# Mutating a nanobody against a Hymenobacter CHAP domain

A tryptophan on a helix marks this site on a CHAP domain-containing protein from Hymenobacter, with aliphatic side chains beside it and a few charged ones nearby.

Target: MTETGFNRGPKIKVYLASSGNVEGQPWCGAFVCWCLKVLGLKVPAGAGAAANWFPPERVIYRRGGAMKRKPKTGDCVGFIYGSRIGHVGFVDRWTDDFAITVEGNTGSGHGITREGDGVHKMRRLASQISLVSCWIPR

Starting nanobody: QVQLQESGGGLVQAGGSLRLSCAASGTTSNVFFTGWYRQAPGKEREFVATIFSSGGLYYADSVKGRFTISRDNAKNTVYLQMNSLKPEDTAVYYCAVLDLSSGWTMYWGQGTQVTVSS

All structures and binding changes here are computed, and none has been checked by experiment. Numbering is sequential along each chain, not by an antibody scheme. Mutations are always in the nanobody, and each trial is made on, and compared with, the running best.

## Trial 1: Phe32His + Leu57Gln

Q: Phe32 in CDR1 rests on target Phe90 and Val102, while Leu57 in CDR2 grazes target Arg138. What happens when both turn polar?

A: The design ranks far lower and cannot be placed reliably. Histidine may suit that hydrophobic patch poorly, though either mutation could be responsible.

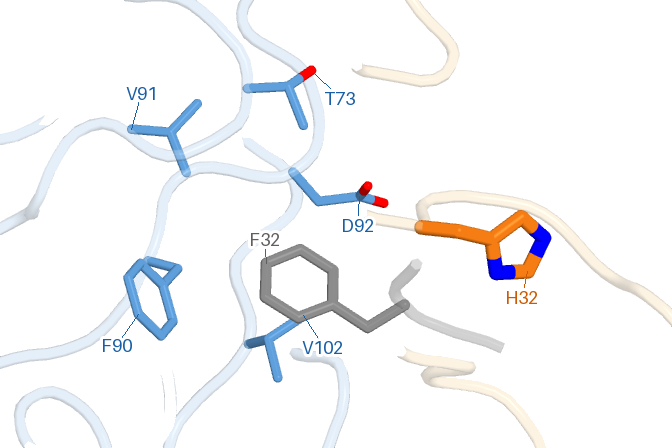
Phe32His near target Phe90 and Val102, with the old side chain gray, the new one orange and target residues blue. The close-ups each come from a single predicted structure, whose polar contacts are dashed; some don't hold up in repeat predictions, and the text doesn't count them.

## Trial 2: Phe52Leu + Leu100Tyr

Q: Phe52 in CDR2 meets target Thr73, and Leu100 in CDR3 meets target Val102 and Lys121. Can aromatic and aliphatic trade roles?

A: Predicted affinity falls steeply. No dependable pose emerges, so a gap at 52 and crowding at 100 are only guesses.

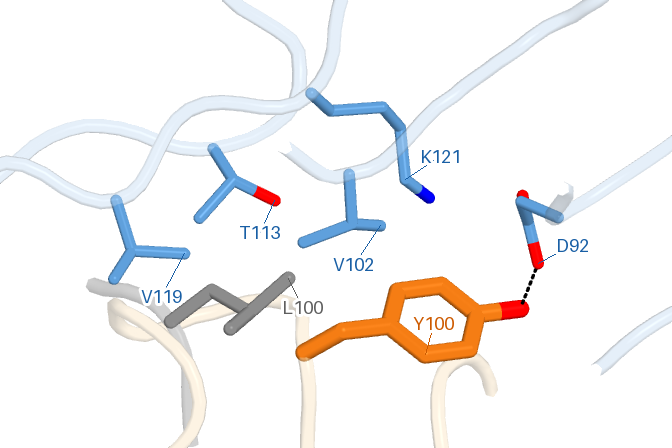
Leu100Tyr near target Val102, Val119 and Lys121.

## Trial 3: Asn30Ser + Phe33Met

Q: In CDR1, Asn30 skims target Lys121 and Phe33 leans on target Leu39. How do serine and methionine fare?

A: The modelled interaction gets much weaker. Ser30 has no lasting contact. Met33 still reaches Leu39, but the nanobody shifts and Phe32 leaves target Phe90. The rigid ring at 33 may help seat the loop.

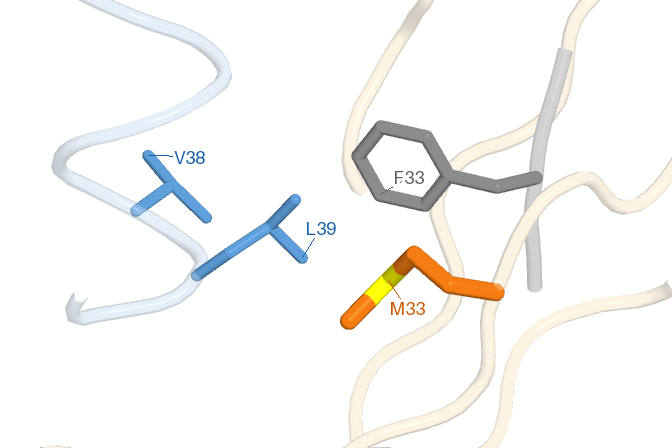
Phe33Met beside target Val38 and Leu39.

## Trial 4: Phe32Trp + Ser102Arg

Q: Phe32 covers target Phe90 and Val102, and the nanobody's Ser102 in CDR3 brushes target Met1. What do larger side chains do?

A: Predicted affinity rises, and this becomes the running best. Trp32 keeps both contacts and hydrogen-bonds to target Asp92, which Ser53 releases. Arg102 only grazes target Lys11, so the likelier contributor is the indole, a hydrophobic ring with an NH donor.

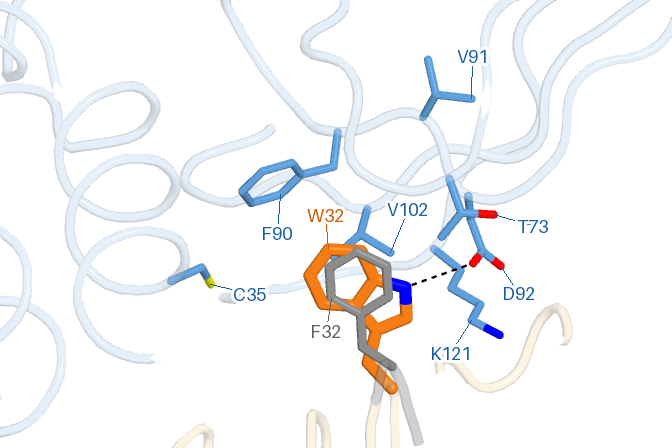
Phe32Trp among target Phe90, Asp92 and Val102.

## Trial 5: Thr50Ser + Phe52Val

Q: In CDR2, Thr50 touches target Leu39 and Phe52 touches target Thr73. What follows from shrinking both?

A: The variant ranks far lower, with no trustworthy pose. Removing a methyl group and a ring plausibly leaves too little nonpolar surface.

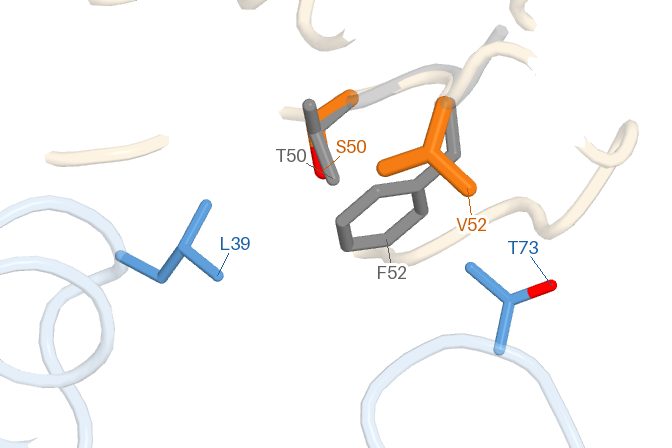
Thr50Ser + Phe52Val near target Leu39 and Thr73, with the variant overlaid on the earlier pose.

## Trial 6: Gly103Ser + Trp104Tyr

Q: In CDR3, Gly103 skims target Lys11, while Trp104 contacts target Tyr15 and Val119, its backbone hydrogen-bonding to Tyr15. What do two hydroxyl-bearing replacements bring?

A: The pair is predicted to boost binding and is carried forward. Ser103 hydrogen-bonds to Tyr15 and takes over the Val119 contact. Tyr104 keeps the backbone bond and lies against Lys11 and Tyr15. The loop may fit better overall, but neither mutation is isolated.

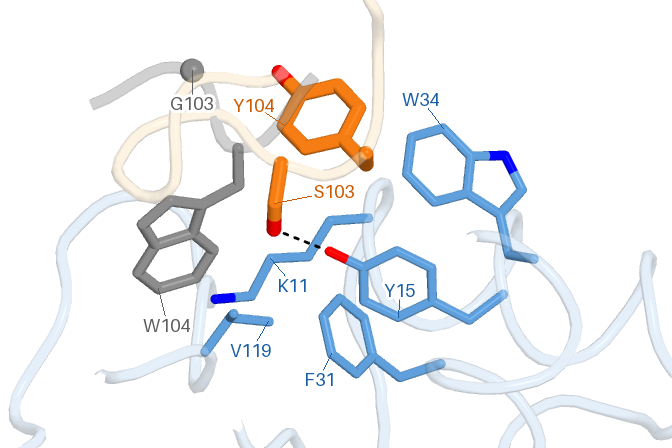
Gly103Ser + Trp104Tyr near target Lys11, Tyr15 and Val119, with the old binder overlaid on the new pose.

## Trial 7: Tyr58Pro + Ser101Asn

Q: Tyr58 in CDR2 spans target Leu41, Ile136 and Pro137, and Ser101 in CDR3 brushes target Asp117. How does this pair compare?

A: Predicted affinity drops sharply. Pro58 retains Leu41 and Ile136 but misses Pro137, and Asn101 finds no stable partner. Proline probably covers less of this patch and may distort the backbone.

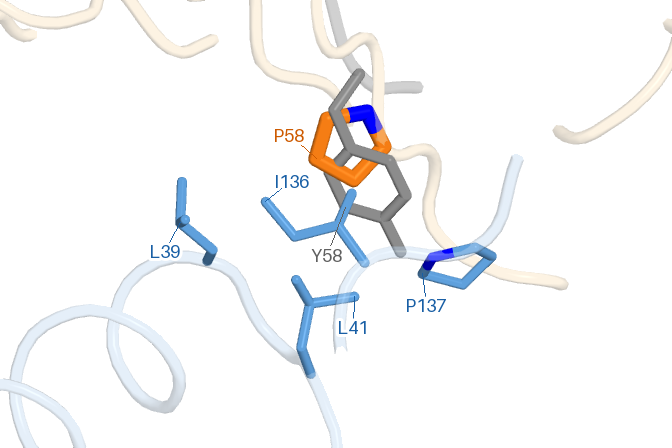
Tyr58Pro facing target Leu41, Ile136 and Pro137.

## Trial 8: Tyr104Phe + Thr105Tyr

Q: Tyr104 lies against target Lys11 and Tyr15, and Thr105 lightly meets target Trp34. What if these become phenylalanine and tyrosine?

A: The design ranks lower. Phe104 adds target Phe31 and Val119, and its backbone bond moves from Tyr15 to Lys11. Tyr105 merely grazes Lys11, and Ser103 loses its bond to Tyr15. The extra packing may not repay rearranging the loop.

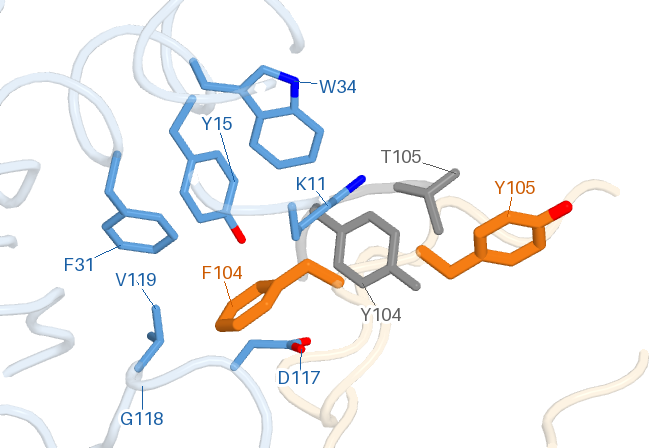
Tyr104Phe + Thr105Tyr near target Lys11, Tyr15, Phe31 and Trp34.

## Trial 9: Trp32Asn + Arg102Asn

Q: Trp32 engages target Phe90, Val102 and Asp92, whereas the nanobody's Arg102 now has no regular partner. Can asparagine serve at both?

A: The modelled interaction weakens greatly. Neither asparagine holds a contact, the pose moves, and Thr50 and Ser54 let go of target Leu39 and Thr73, respectively. Losing the large ring at 32 is the probable cause.

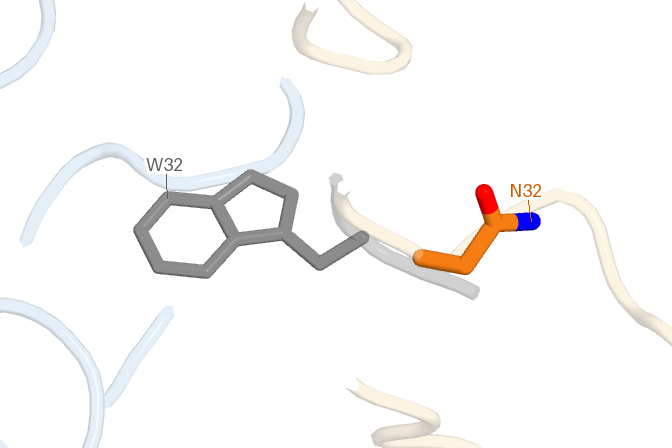
Trp32Asn, with the old binder overlaid on the new pose and no target residue near enough to draw.

## Trial 10: Ser103Gly + Thr105Ser

Q: Ser103 bonds to target Tyr15 and touches target Val119, while Thr105 skims target Trp34. What does trimming them do?

A: Predicted affinity is essentially unchanged, and the running best stays. Gly103 only brushes Tyr15, Ser105 still skims Trp34, and Tyr104 loses its backbone bond. These bonds to Tyr15 therefore seem dispensable.

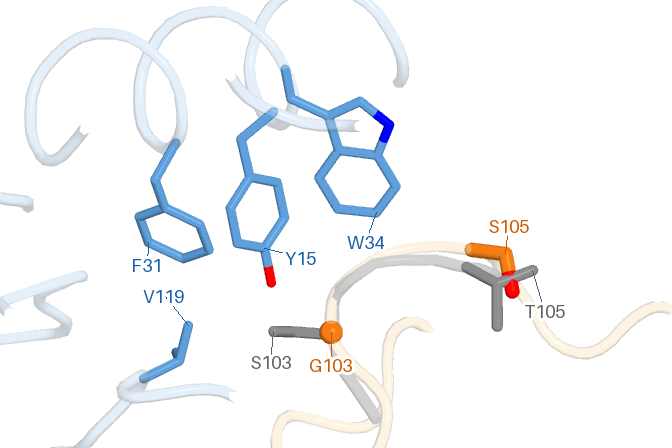
Ser103Gly + Thr105Ser near target Tyr15, Trp34 and Val119.

## Trial 11: Ser53Tyr + Leu100Phe

Q: Ser53 in CDR2 grazes target Asp92 and Lys121, and Leu100 sits against target Val102 and Lys121. How are two new rings received?

A: They are predicted to diminish binding severely. The nanobody shifts, Tyr53 makes no lasting contact, and Phe100 keeps only Val102. One or both rings may be too bulky here.

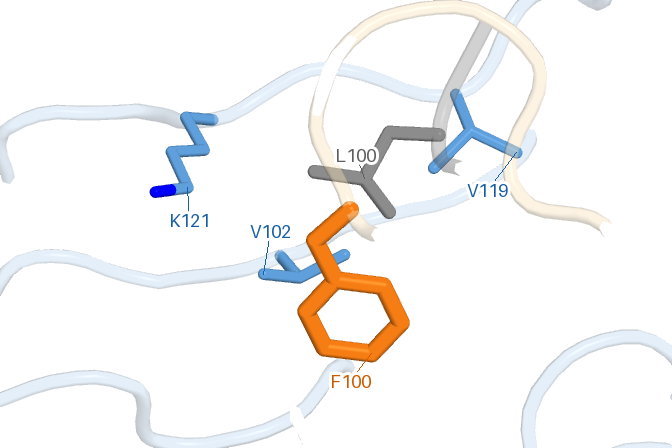
Leu100Phe near target Val102, Val119 and Lys121.

## Trial 12: Leu98Val + Arg102Gly

Q: In CDR3, Leu98 rests on target Trp34 and Arg102 lacks a steady partner. What comes of making both smaller?

A: The modelled interaction gets stronger, giving a new running best. Val98 still meets Trp34, and the Gly102 backbone hydrogen-bonds to target Lys11. Trp32 gains target Cys35, Leu100 gains target Val119, and Ser53 bonds to target Lys121, although Ser103 and Tyr104 lose their bonds to target Tyr15. Smaller residues may let the loop settle differently.

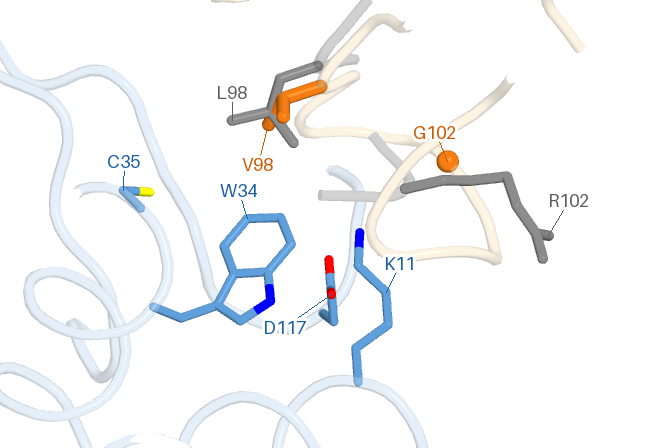
Leu98Val + Arg102Gly near target Lys11 and Trp34.

## Trial 13: Trp32Phe + Gly102Asp

Q: Trp32 touches target Cys35, Phe90 and Val102 and bonds to target Asp92, while Gly102 bonds to target Lys11. How do phenylalanine and aspartate compare?

A: Predicted affinity falls. Phe32 preserves the packing but cannot bond to Asp92, which pairs with Ser54 instead. Asp102 only skims Lys11 despite its opposite charge. Either lost hydrogen bond could account for the decline.

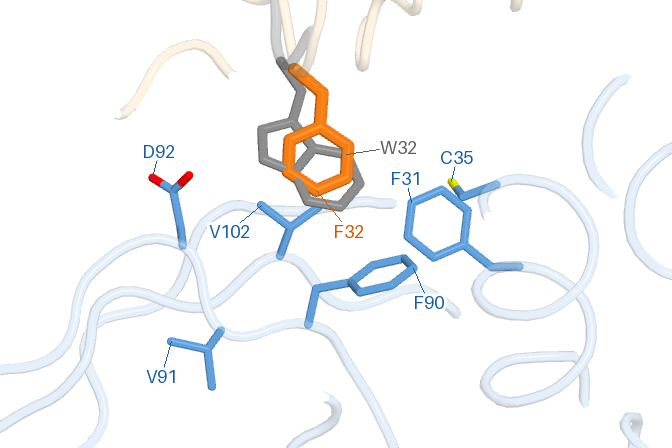
Trp32Phe among target Cys35, Phe90, Asp92 and Val102.

## Trial 14: Asn30His + Tyr104Asp

Q: Asn30 has no consistent contact, and Tyr104 now just brushes target Lys11. What do histidine and aspartate change?

A: The variant ranks about level and is not adopted. His30 remains unengaged, and Asp104 brushes Lys11 as tyrosine did. Both positions appear peripheral in this pose.

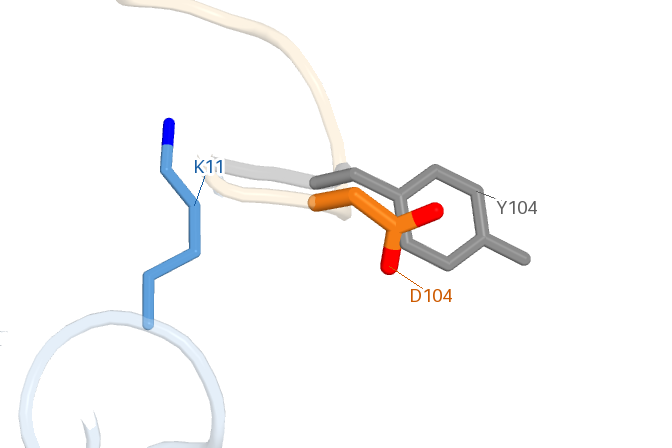
Tyr104Asp beside target Lys11.

## Trial 15: Phe52Leu + Ser53Gln

Q: Phe52 leans on target Thr73, and Ser53 hydrogen-bonds to target Lys121. Can leucine and glutamine fill these roles?

A: The design ranks far lower, and its placement is uncertain. Every replacement of Phe52 has gone this way, suggesting that the ring matters, but each came with a second mutation.

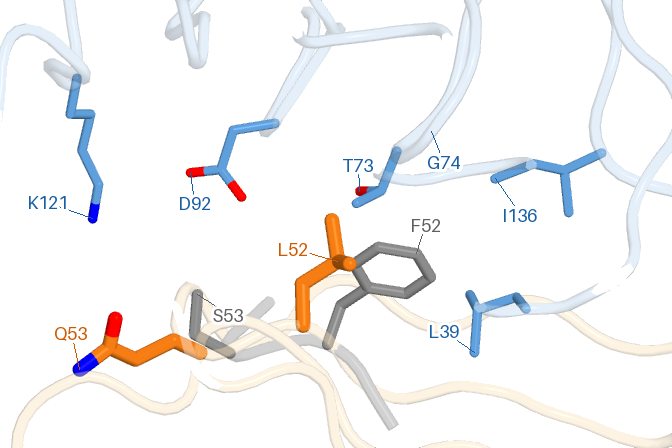
Phe52Leu + Ser53Gln near target Thr73, Asp92 and Lys121.

## Trial 16: Val98Gln + Asp99Gln

Q: In CDR3, Val98 contacts target Trp34 and Asp99 grazes target Lys11. What is the effect of two glutamines?

A: The modelled interaction gets weaker. Both retain those contacts, but Ser53 loses target Lys121 and Leu100 loses target Val102. A polar amide may suit Trp34 less well, or the lost negative charge near Lys11 may matter.

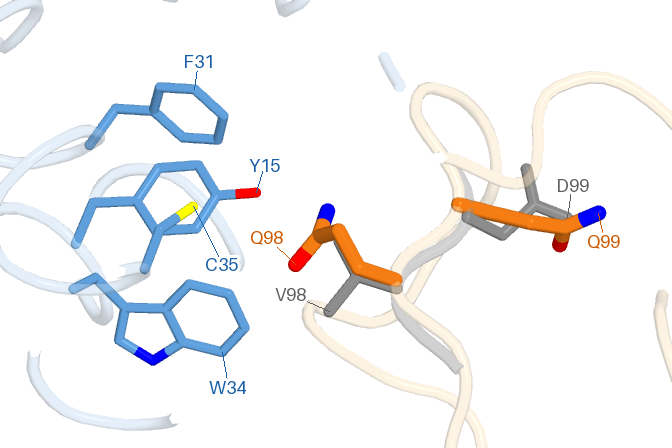
Val98Gln + Asp99Gln near target Tyr15 and Trp34.

## The final design

The overall best comes from trial 12 and carries Phe32Trp + Leu98Val + Ser102Gly + Gly103Ser + Trp104Tyr. It ranks far higher than the start, with a confidently predicted interface.

Final nanobody: QVQLQESGGGLVQAGGSLRLSCAASGTTSNVWFTGWYRQAPGKEREFVATIFSSGGLYYADSVKGRFTISRDNAKNTVYLQMNSLKPEDTAVYYCAVVDLSGSYTMYWGQGTQVTVSS

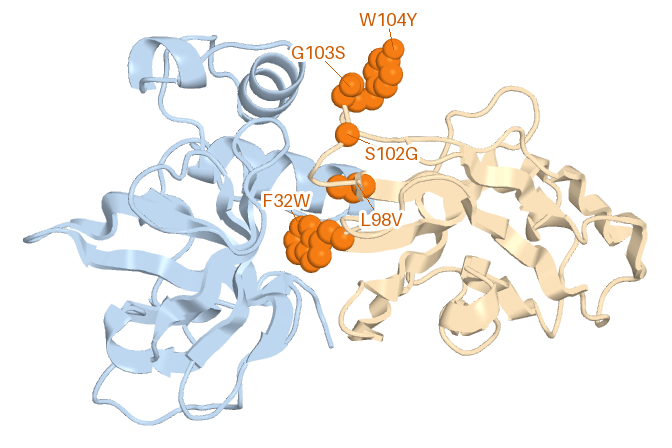
The final complex, with the target pale blue, the nanobody pale orange and mutated side chains as orange spheres.

## What this target wants

The predictions favor a largely hydrophobic interface with a few well-placed hydrogen bonds. Tryptophan is preferred at nanobody position 32, covering target Cys35, Phe90 and Val102 while bonding to Asp92. They also favor keeping the aromatics Phe33 against target Val38 and Leu39, Phe52 against target Thr73, and Tyr58 across target Leu41, Ile136 and Pro137. Framework Tyr37 and Phe47, never varied, also meet target Val38 and Leu39, respectively.

Aliphatic side chains suit position 98, against target Trp34, and position 100, against target Val102, Val119 and Lys121. The best design has small polar residues at 50, 53 and 54, and a glycine at 102 whose backbone reaches target Lys11. Its Thr105 and Met106 flank target Trp34, while positions 30, 103 and 104 look more tolerant.

The predictions disfavor small or polar residues at 32, losing the rings at 33, 52 or 58, and added bulk at 53 or 100. Since all mutations came in pairs, these preferences remain inferences.